Engineer: A tyrosine stands out among the strand residues of this site on a Campylobacterota phosphoesterase. The binder is a nanobody, and numbering runs sequentially along each chain.

The target is: MNIGVISDTHDRVDFTREAVEKLKSFDIEILIHAGDIGEKVCRYLDGLDIPVIAVFGNTDSAHLLECCSRVNLQKQPYYFTIKNTTFKLMHQPYYLTPDTDIVIYGHLHKFECQKAKALFLNPGEVCAREKPRIESALLELESKNVTYIYKDLENDTWMEERVCA

The starting nanobody is: QVQLQESGGGLVQAGGSLRLSCAASGRMSSDNSMGWYRQAPGKERELVATISYGGSIKYADSVRGRFTIARDNAKNTVYLQMNSLNPEDTAVYYCNAEERLPGGSVVLEYWGQGTQVTVSS

Folding the sequences together gives this model.
Amino acid sequence: MNIGVISDTHDRVDFTREAVEKLKSFDIEILIHAGDIGEKVCRYLDGLDIPVIAVFGNTDSAHLLECCSRVNLQKQPYYFTIKNTTFKLMHQPYYLTPDTDIVIYGHLHKFECQKAKALFLNPGEVCAREKPRIESALLELESKNVTYIYKDLENDTWMEERVCA
Amino acid sequence: QVQLQESGGGLVQAGGSLRLSCAASGRMSSDNSMGWYRQAPGKERELVATISYGGSIKYADSVRGRFTIARDNAKNTVYLQMNSLNPEDTAVYYCNAEERLPGGSVVLEYWGQGTQVTVSS
């Protein structure tokens, strides 16, 4: 099972569409969003043909629940299990304990991946605010392999890098 | 955030009764089921009972006729009435919920932290 992971879209529907289309080329079955979504991006995600799991970020209001009814949108920390693999999803990194198999966070606008007692993953930023990159992650559920997938906006080129192997 | 909170465990004499409760907080789709699993020391976790949102029920053979599962959909709460308890029912009882996401076949599972049930002779 392939899972797409994004964060910090900040209403950049243009960049979010590019990231989601790239991730779908890897046959992802689920998209996870680690927060700071924006109303327009939430409406875009609501129209996807794949399930979307998300948390509110610090810039998101409860009004998002009126914008995107099909997105599985919850308050952080959000604990869930897929096929016997346990997840903790948050936006702000206030709950970074290894109490699940996979811990996903956002907020920092920085791609981070570390395998320890848990897999810790920040997929970076889609909004390209801190650097000229549309950032995302591909997560293979069974192997816990992570691929950093980003578009370099200076070169208009997609790059792929296996990380935390 | 979806959280499952168990209550009602404890110590009871053989032949006695207990009632377990589990409340789900947060939002789940109506395409869900809730239930109970148990794990005795040195054994694998096993199904006890499940009930779907629509009221479809399954029991493990070992509890059939002694345990009754029920659910209050308005409160997202599941109950397990345990009668005629015996020492072999001694275990940690875990609340479980399963939710099918819209637009696919993906199922999310949620687990409680467990409540101890001890049946003394």

How do they meet?

Analyst: Every structure and binding effect here is a computed prediction, not a measurement. In the binder's CDR3 loop, Tyr110 meets that tyrosine, target Tyr78, while Leu101 and Leu108 lie against target Ile53. From CDR1, Arg27 reaches target Leu73 and Gln74.

Engineer: Would the binder variant R27W+L101N+G103M be preferred over the start for engaging the target?

Analyst: Arg27 rests on target Leu65 and hydrogen-bonds with Leu73 and Gln74. Leu101 sits against target Pro51, Ile53 and Asn72, and Gly103 grazes target Asp49, Pro51 and Arg70. The start is predicted to bind far better and remains the working design. The variant has no reliable placement. Lost hydrogen bonding or nonpolar contact could be responsible, but the mutations cannot be separated.

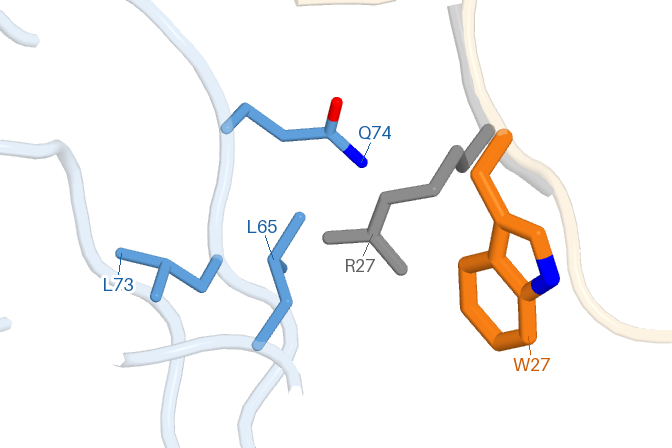
R27W is overlaid on the earlier pose, with the old side chain gray, the new one orange, and target Leu65, Leu73 and Gln74 blue. Here and below, any dashes link polar atoms that lie close in one sampled model; only those that persist from model to model count as bonds in the text.

Engineer: Would ordering L101Y give me a better binder?

Analyst: This replaces only the leucine against target Pro51, Ile53 and Asn72. Expect a far worse binder, with no dependable binding position. Tyrosine is longer and ends in a hydroxyl, so it probably fits poorly where a compact nonpolar branch sits.

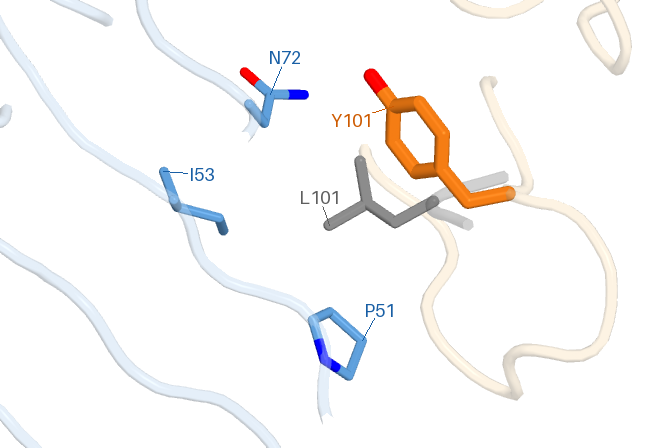
L101Y is overlaid on the earlier pose beside target Pro51, Ile53 and Asn72.

Engineer: Tell me what E99T+G103N, both in CDR3, does to affinity.

Analyst: Glu99 only brushes target Asn72, as Gly103 does target Asp49, Pro51 and Arg70. The pair raises predicted affinity and enters the working design. Thr99 makes no lasting contact, while Asn103 lies against target Asp49 and Ile50 and hydrogen-bonds to Arg70 and the Leu48 backbone. Those bonds plausibly help, though neither mutation appears alone.

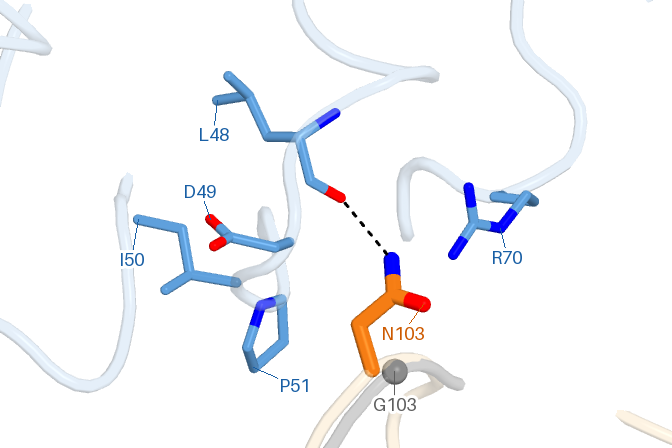
G103N is shown with target Leu48, Asp49, Ile50, Pro51 and Arg70.

Engineer: Is Y110K deleterious, neutral or advantageous?

Analyst: Tyr110 hydrogen-bonds to target Tyr78 and nestles against both it and Phe80. The mutation is predicted to be severely deleterious and is dropped. No convincing complex forms, probably because a flexible, charged lysine cannot replace a ring among aromatic neighbours.

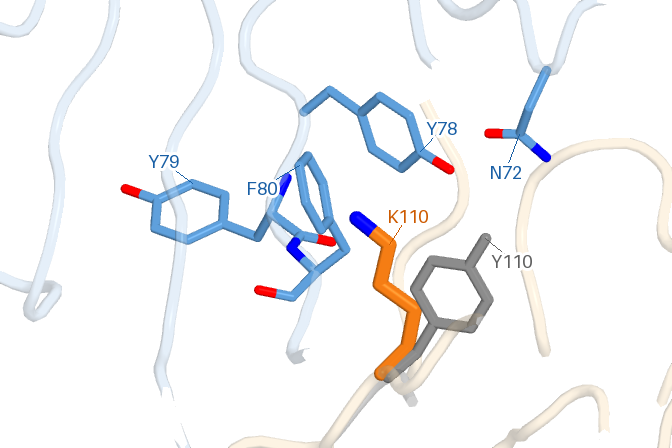
Y110K is overlaid on the earlier pose near target Tyr78 and Phe80.

Engineer: Would N103R be preferred over the working design?

Analyst: Asn103 holds those hydrogen bonds to target Leu48 and Arg70. The working design is predicted to bind far better, and the variant's placement is uncertain. Arginine may be too long to keep the bonds, and target Arg70 may repel it.

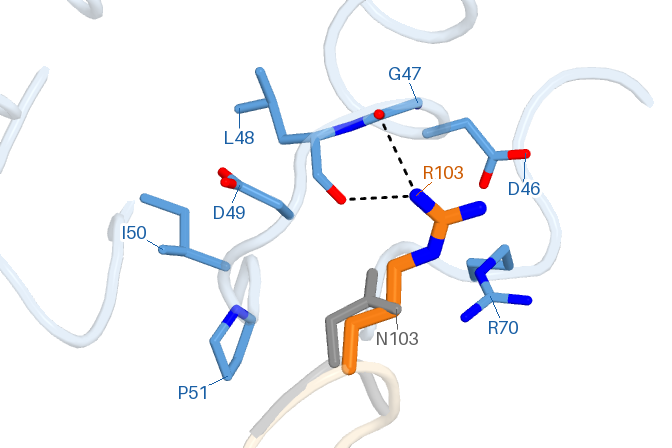
N103R is shown with target Leu48, Asp49 and Arg70.

Engineer: Would ordering R27L+Y110L improve on what I have?

Analyst: Arg27 contacts target Leu65, Leu73 and Gln74, and Tyr110 contacts target Tyr78 and Phe80. The prediction is a much worse binder without a settled pose, so neither mutation stays. Leucine side chains cannot hydrogen-bond, which might matter at either position.

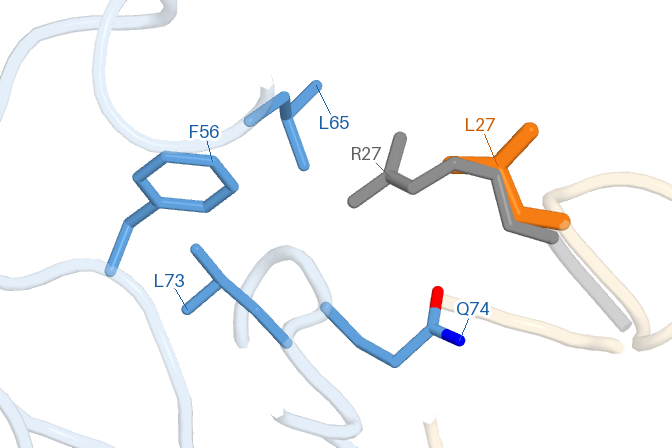
R27L is overlaid on the earlier pose near target Leu65, Leu73 and Gln74.

Engineer: What does S29F+N103G+V107P do to affinity?

Analyst: Ser29 in CDR1 has no stable contact, Asn103 bonds to target Leu48 and Arg70, and Val107 in CDR3 skims target Thr81 and Ile82. Predicted affinity rises, and all three carry forward. Phe29 now rests on target Asn72, while Gly103 and Pro107 touch only lightly. Binder Val106 trades target Ile30 for Met1 and Lys83, and binder Leu108 gains target Phe80. The added ring and a proline-stiffened loop may outweigh the lost hydrogen bonds, but the credit belongs to the set.

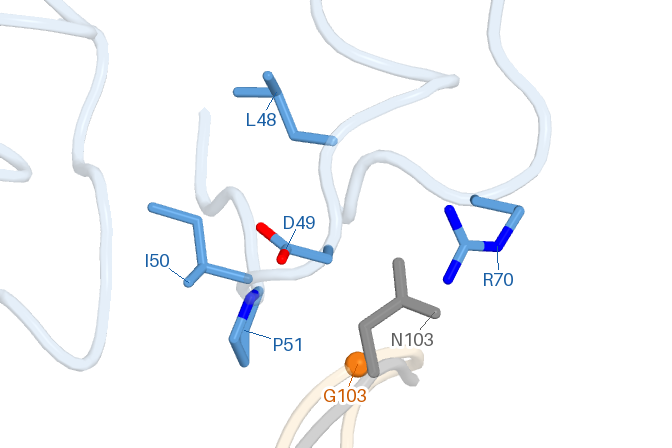
N103G is shown with target Leu48, Asp49, Ile50, Pro51 and Arg70.

Engineer: In this new background, does Y110K harm or help binding?

Analyst: Tyr110 still engages target Tyr78 and Phe80. The modelled harm is again large, with no trustworthy pose, so tyrosine stays. The new contacts elsewhere apparently cannot compensate for its loss.

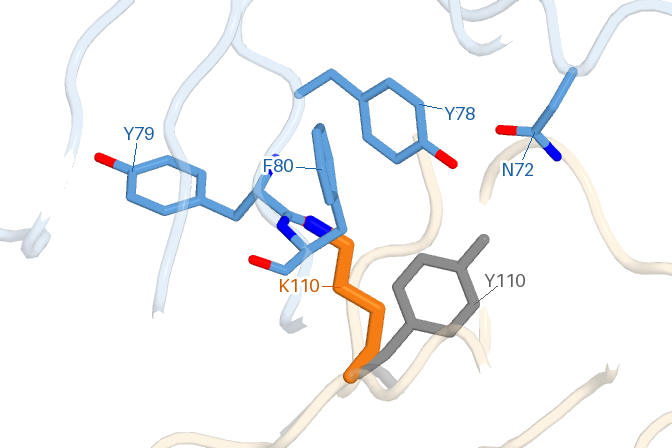
Y110K is overlaid on the earlier pose beside target Asn72, Tyr78, Tyr79 and Phe80.

Engineer: Would P102Q be preferred for engaging the target?

Analyst: Pro102 in CDR3 leans on target Arg70. The working design is expected to bind far better, and the variant finds no clear position. Proline restricts the backbone, so glutamine may loosen the turn beside binder Leu101 as well as disturb that contact.

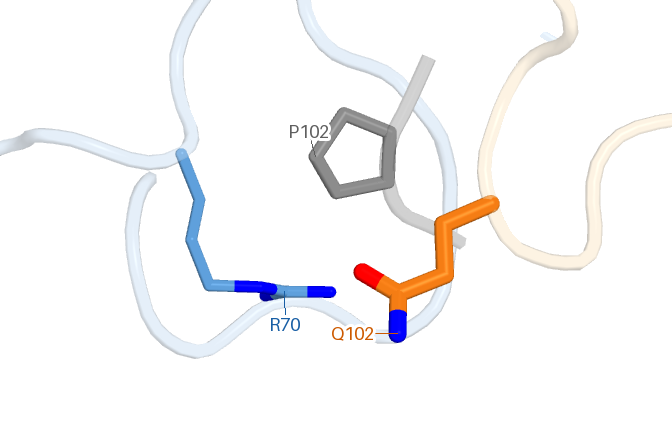
P102Q is overlaid on the earlier pose next to target Arg70.

Engineer: Would ordering G26L get me a better binder?

Analyst: Gly26 in CDR1 just reaches target Gln74. Yes, the variant is predicted to bind better and becomes the working design. Leu26 itself still only grazes Gln74. In the binder framework, Gln3 now lies against target Tyr79 and hydrogen-bonds to its backbone, while Gln1 loses a bond to target Gln74. Binder Leu108 also slips off target Phe80. The benefit may be indirect, through repositioning of the nanobody's N-terminus.

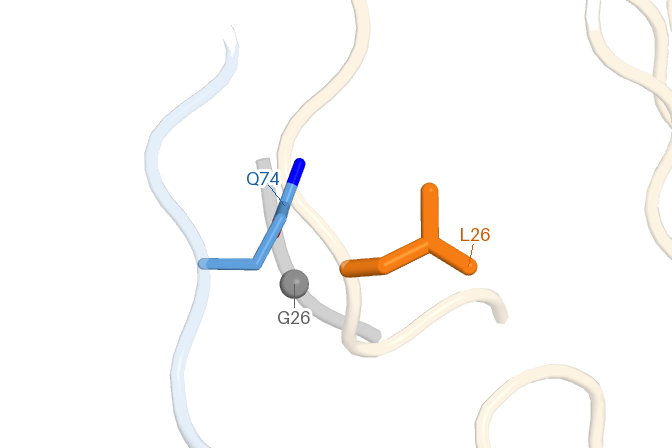
G26L is shown with target Gln74.

Engineer: Tell me how G103E+P107Q affects affinity.

Analyst: Gly103 lightly touches target Asp49, Ile50, Pro51 and Arg70, and Pro107 skims target Thr81. The pair lowers computed affinity and is not kept. Yet Glu103 forms a salt bridge with target Arg70 and presses against Asp49 and Ile50. Gln107 makes only glancing contact, and binder Val106 shifts from target Met1 and Lys83 to Ile30 and Pro51. Losing the loop shape set by glycine and proline, or placing an acid near target Asp49, may cost more than the bridge gains.

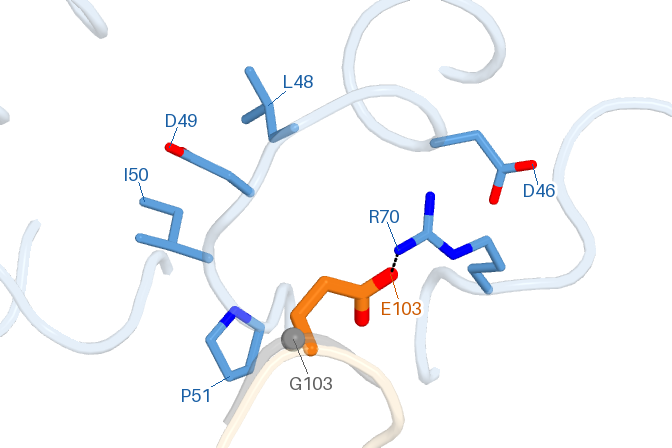
G103E is shown with target Asp49, Ile50 and Arg70.

Engineer: Is G103P+Y110N deleterious or advantageous?

Analyst: Gly103 has those same light contacts, and Tyr110 sits against target Tyr78 and Phe80. The pair is predicted to be strongly deleterious, lacks a credible pose and is discarded. Losing the ring would fit the lysine results, although proline could also distort the loop.

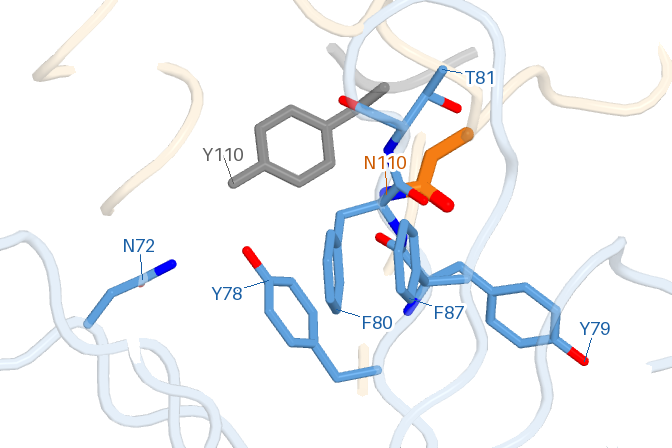
Y110N is overlaid on the earlier pose near target Tyr78 and Phe80.

Engineer: Would L101Y+P107L+L108H be preferred over the working design?

Analyst: Leu101 covers target Pro51, Ile53 and Asn72, Pro107 brushes target Thr81, and Leu108 lies on target Ile53 and Ile82. No, the working design is predicted to bind far better, and the variant cannot be placed reliably. L101Y alone is very damaging in the starting design, so this says little about the other two mutations.

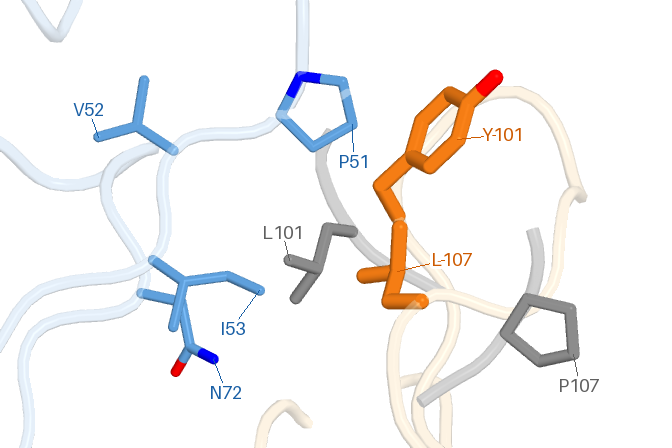
L101Y and P107L are overlaid on the earlier pose with target Pro51, Val52, Ile53 and Asn72.

Engineer: With Leu26 in place, would ordering Y110K give me a better binder?

Analyst: Tyr110 retains its hydrogen bond to target Tyr78 and its contact with Phe80. Once more the prediction is a far worse binder with no definite pose, so tyrosine remains. The same result in three backgrounds suggests a local mismatch between lysine and this aromatic patch.

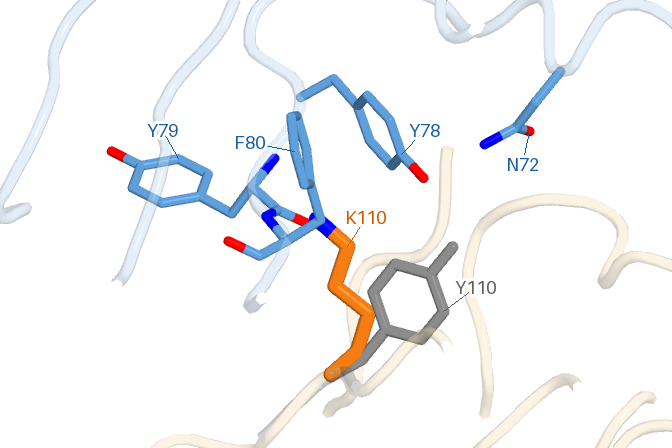
Y110K is overlaid on the earlier pose with target Tyr78, Tyr79 and Phe80.

Engineer: What does T99E do to affinity?

Analyst: Thr99 has no persistent target contact. Restoring glutamate raises predicted affinity, and it is kept. Glu99 merely brushes target Asn72, so the contacts do not explain the gain. The result suggests that Asn103 supplies the benefit in E99T+G103N, though the background differs.

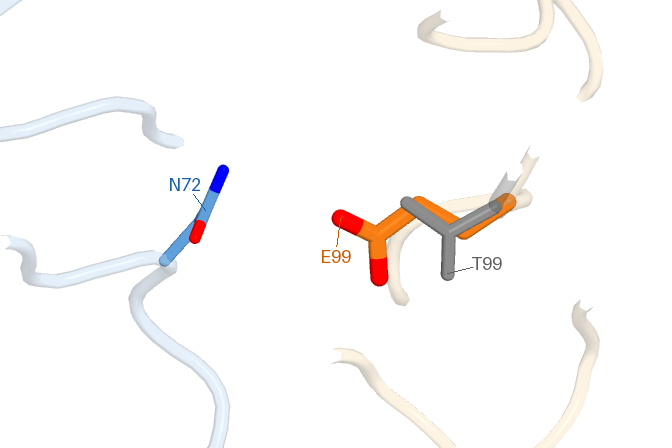
T99E is shown with target Asn72.

Engineer: Which design comes out best overall?

Analyst: This working design, which amounts to G26L+S29F+V107P. It has a confidently modelled interface and is predicted to bind far better than the start.

Its sequence is: QVQLQESGGGLVQAGGSLRLSCAASLRMFSDNSMGWYRQAPGKERELVATISYGGSIKYADSVRGRFTIARDNAKNTVYLQMNSLNPEDTAVYYCNAEERLPGGSVPLEYWGQGTQVTVSS

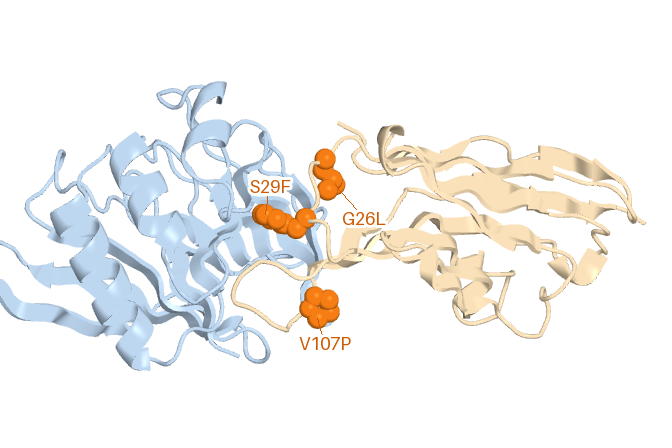
The final complex shows the target in pale blue, the binder in pale orange, and side chains that differ from the start as orange spheres.

Engineer: What does this target want from a binder?

Analyst: The predictions favor tyrosine at binder position 110 against target Tyr78 and Phe80, leucine at 101 against target Pro51, Ile53 and Asn72, and proline at 102 beside target Arg70. Single mutations support each choice. Binder Val106 and Leu108 add nonpolar contact, while Gln3, Arg27 and Glu109 hydrogen-bond to the backbone of the target's strands, though no variant isolates their contributions.

Around that core, the predictions favor binder Leu26 and Glu99, plus Phe29, Gly103 and Pro107 as a group. They disfavor lysine at 110, tyrosine at 101, glutamine at 102 and arginine at 103, as well as giving up Gly103 and Pro107 together, even for a salt bridge to target Arg70.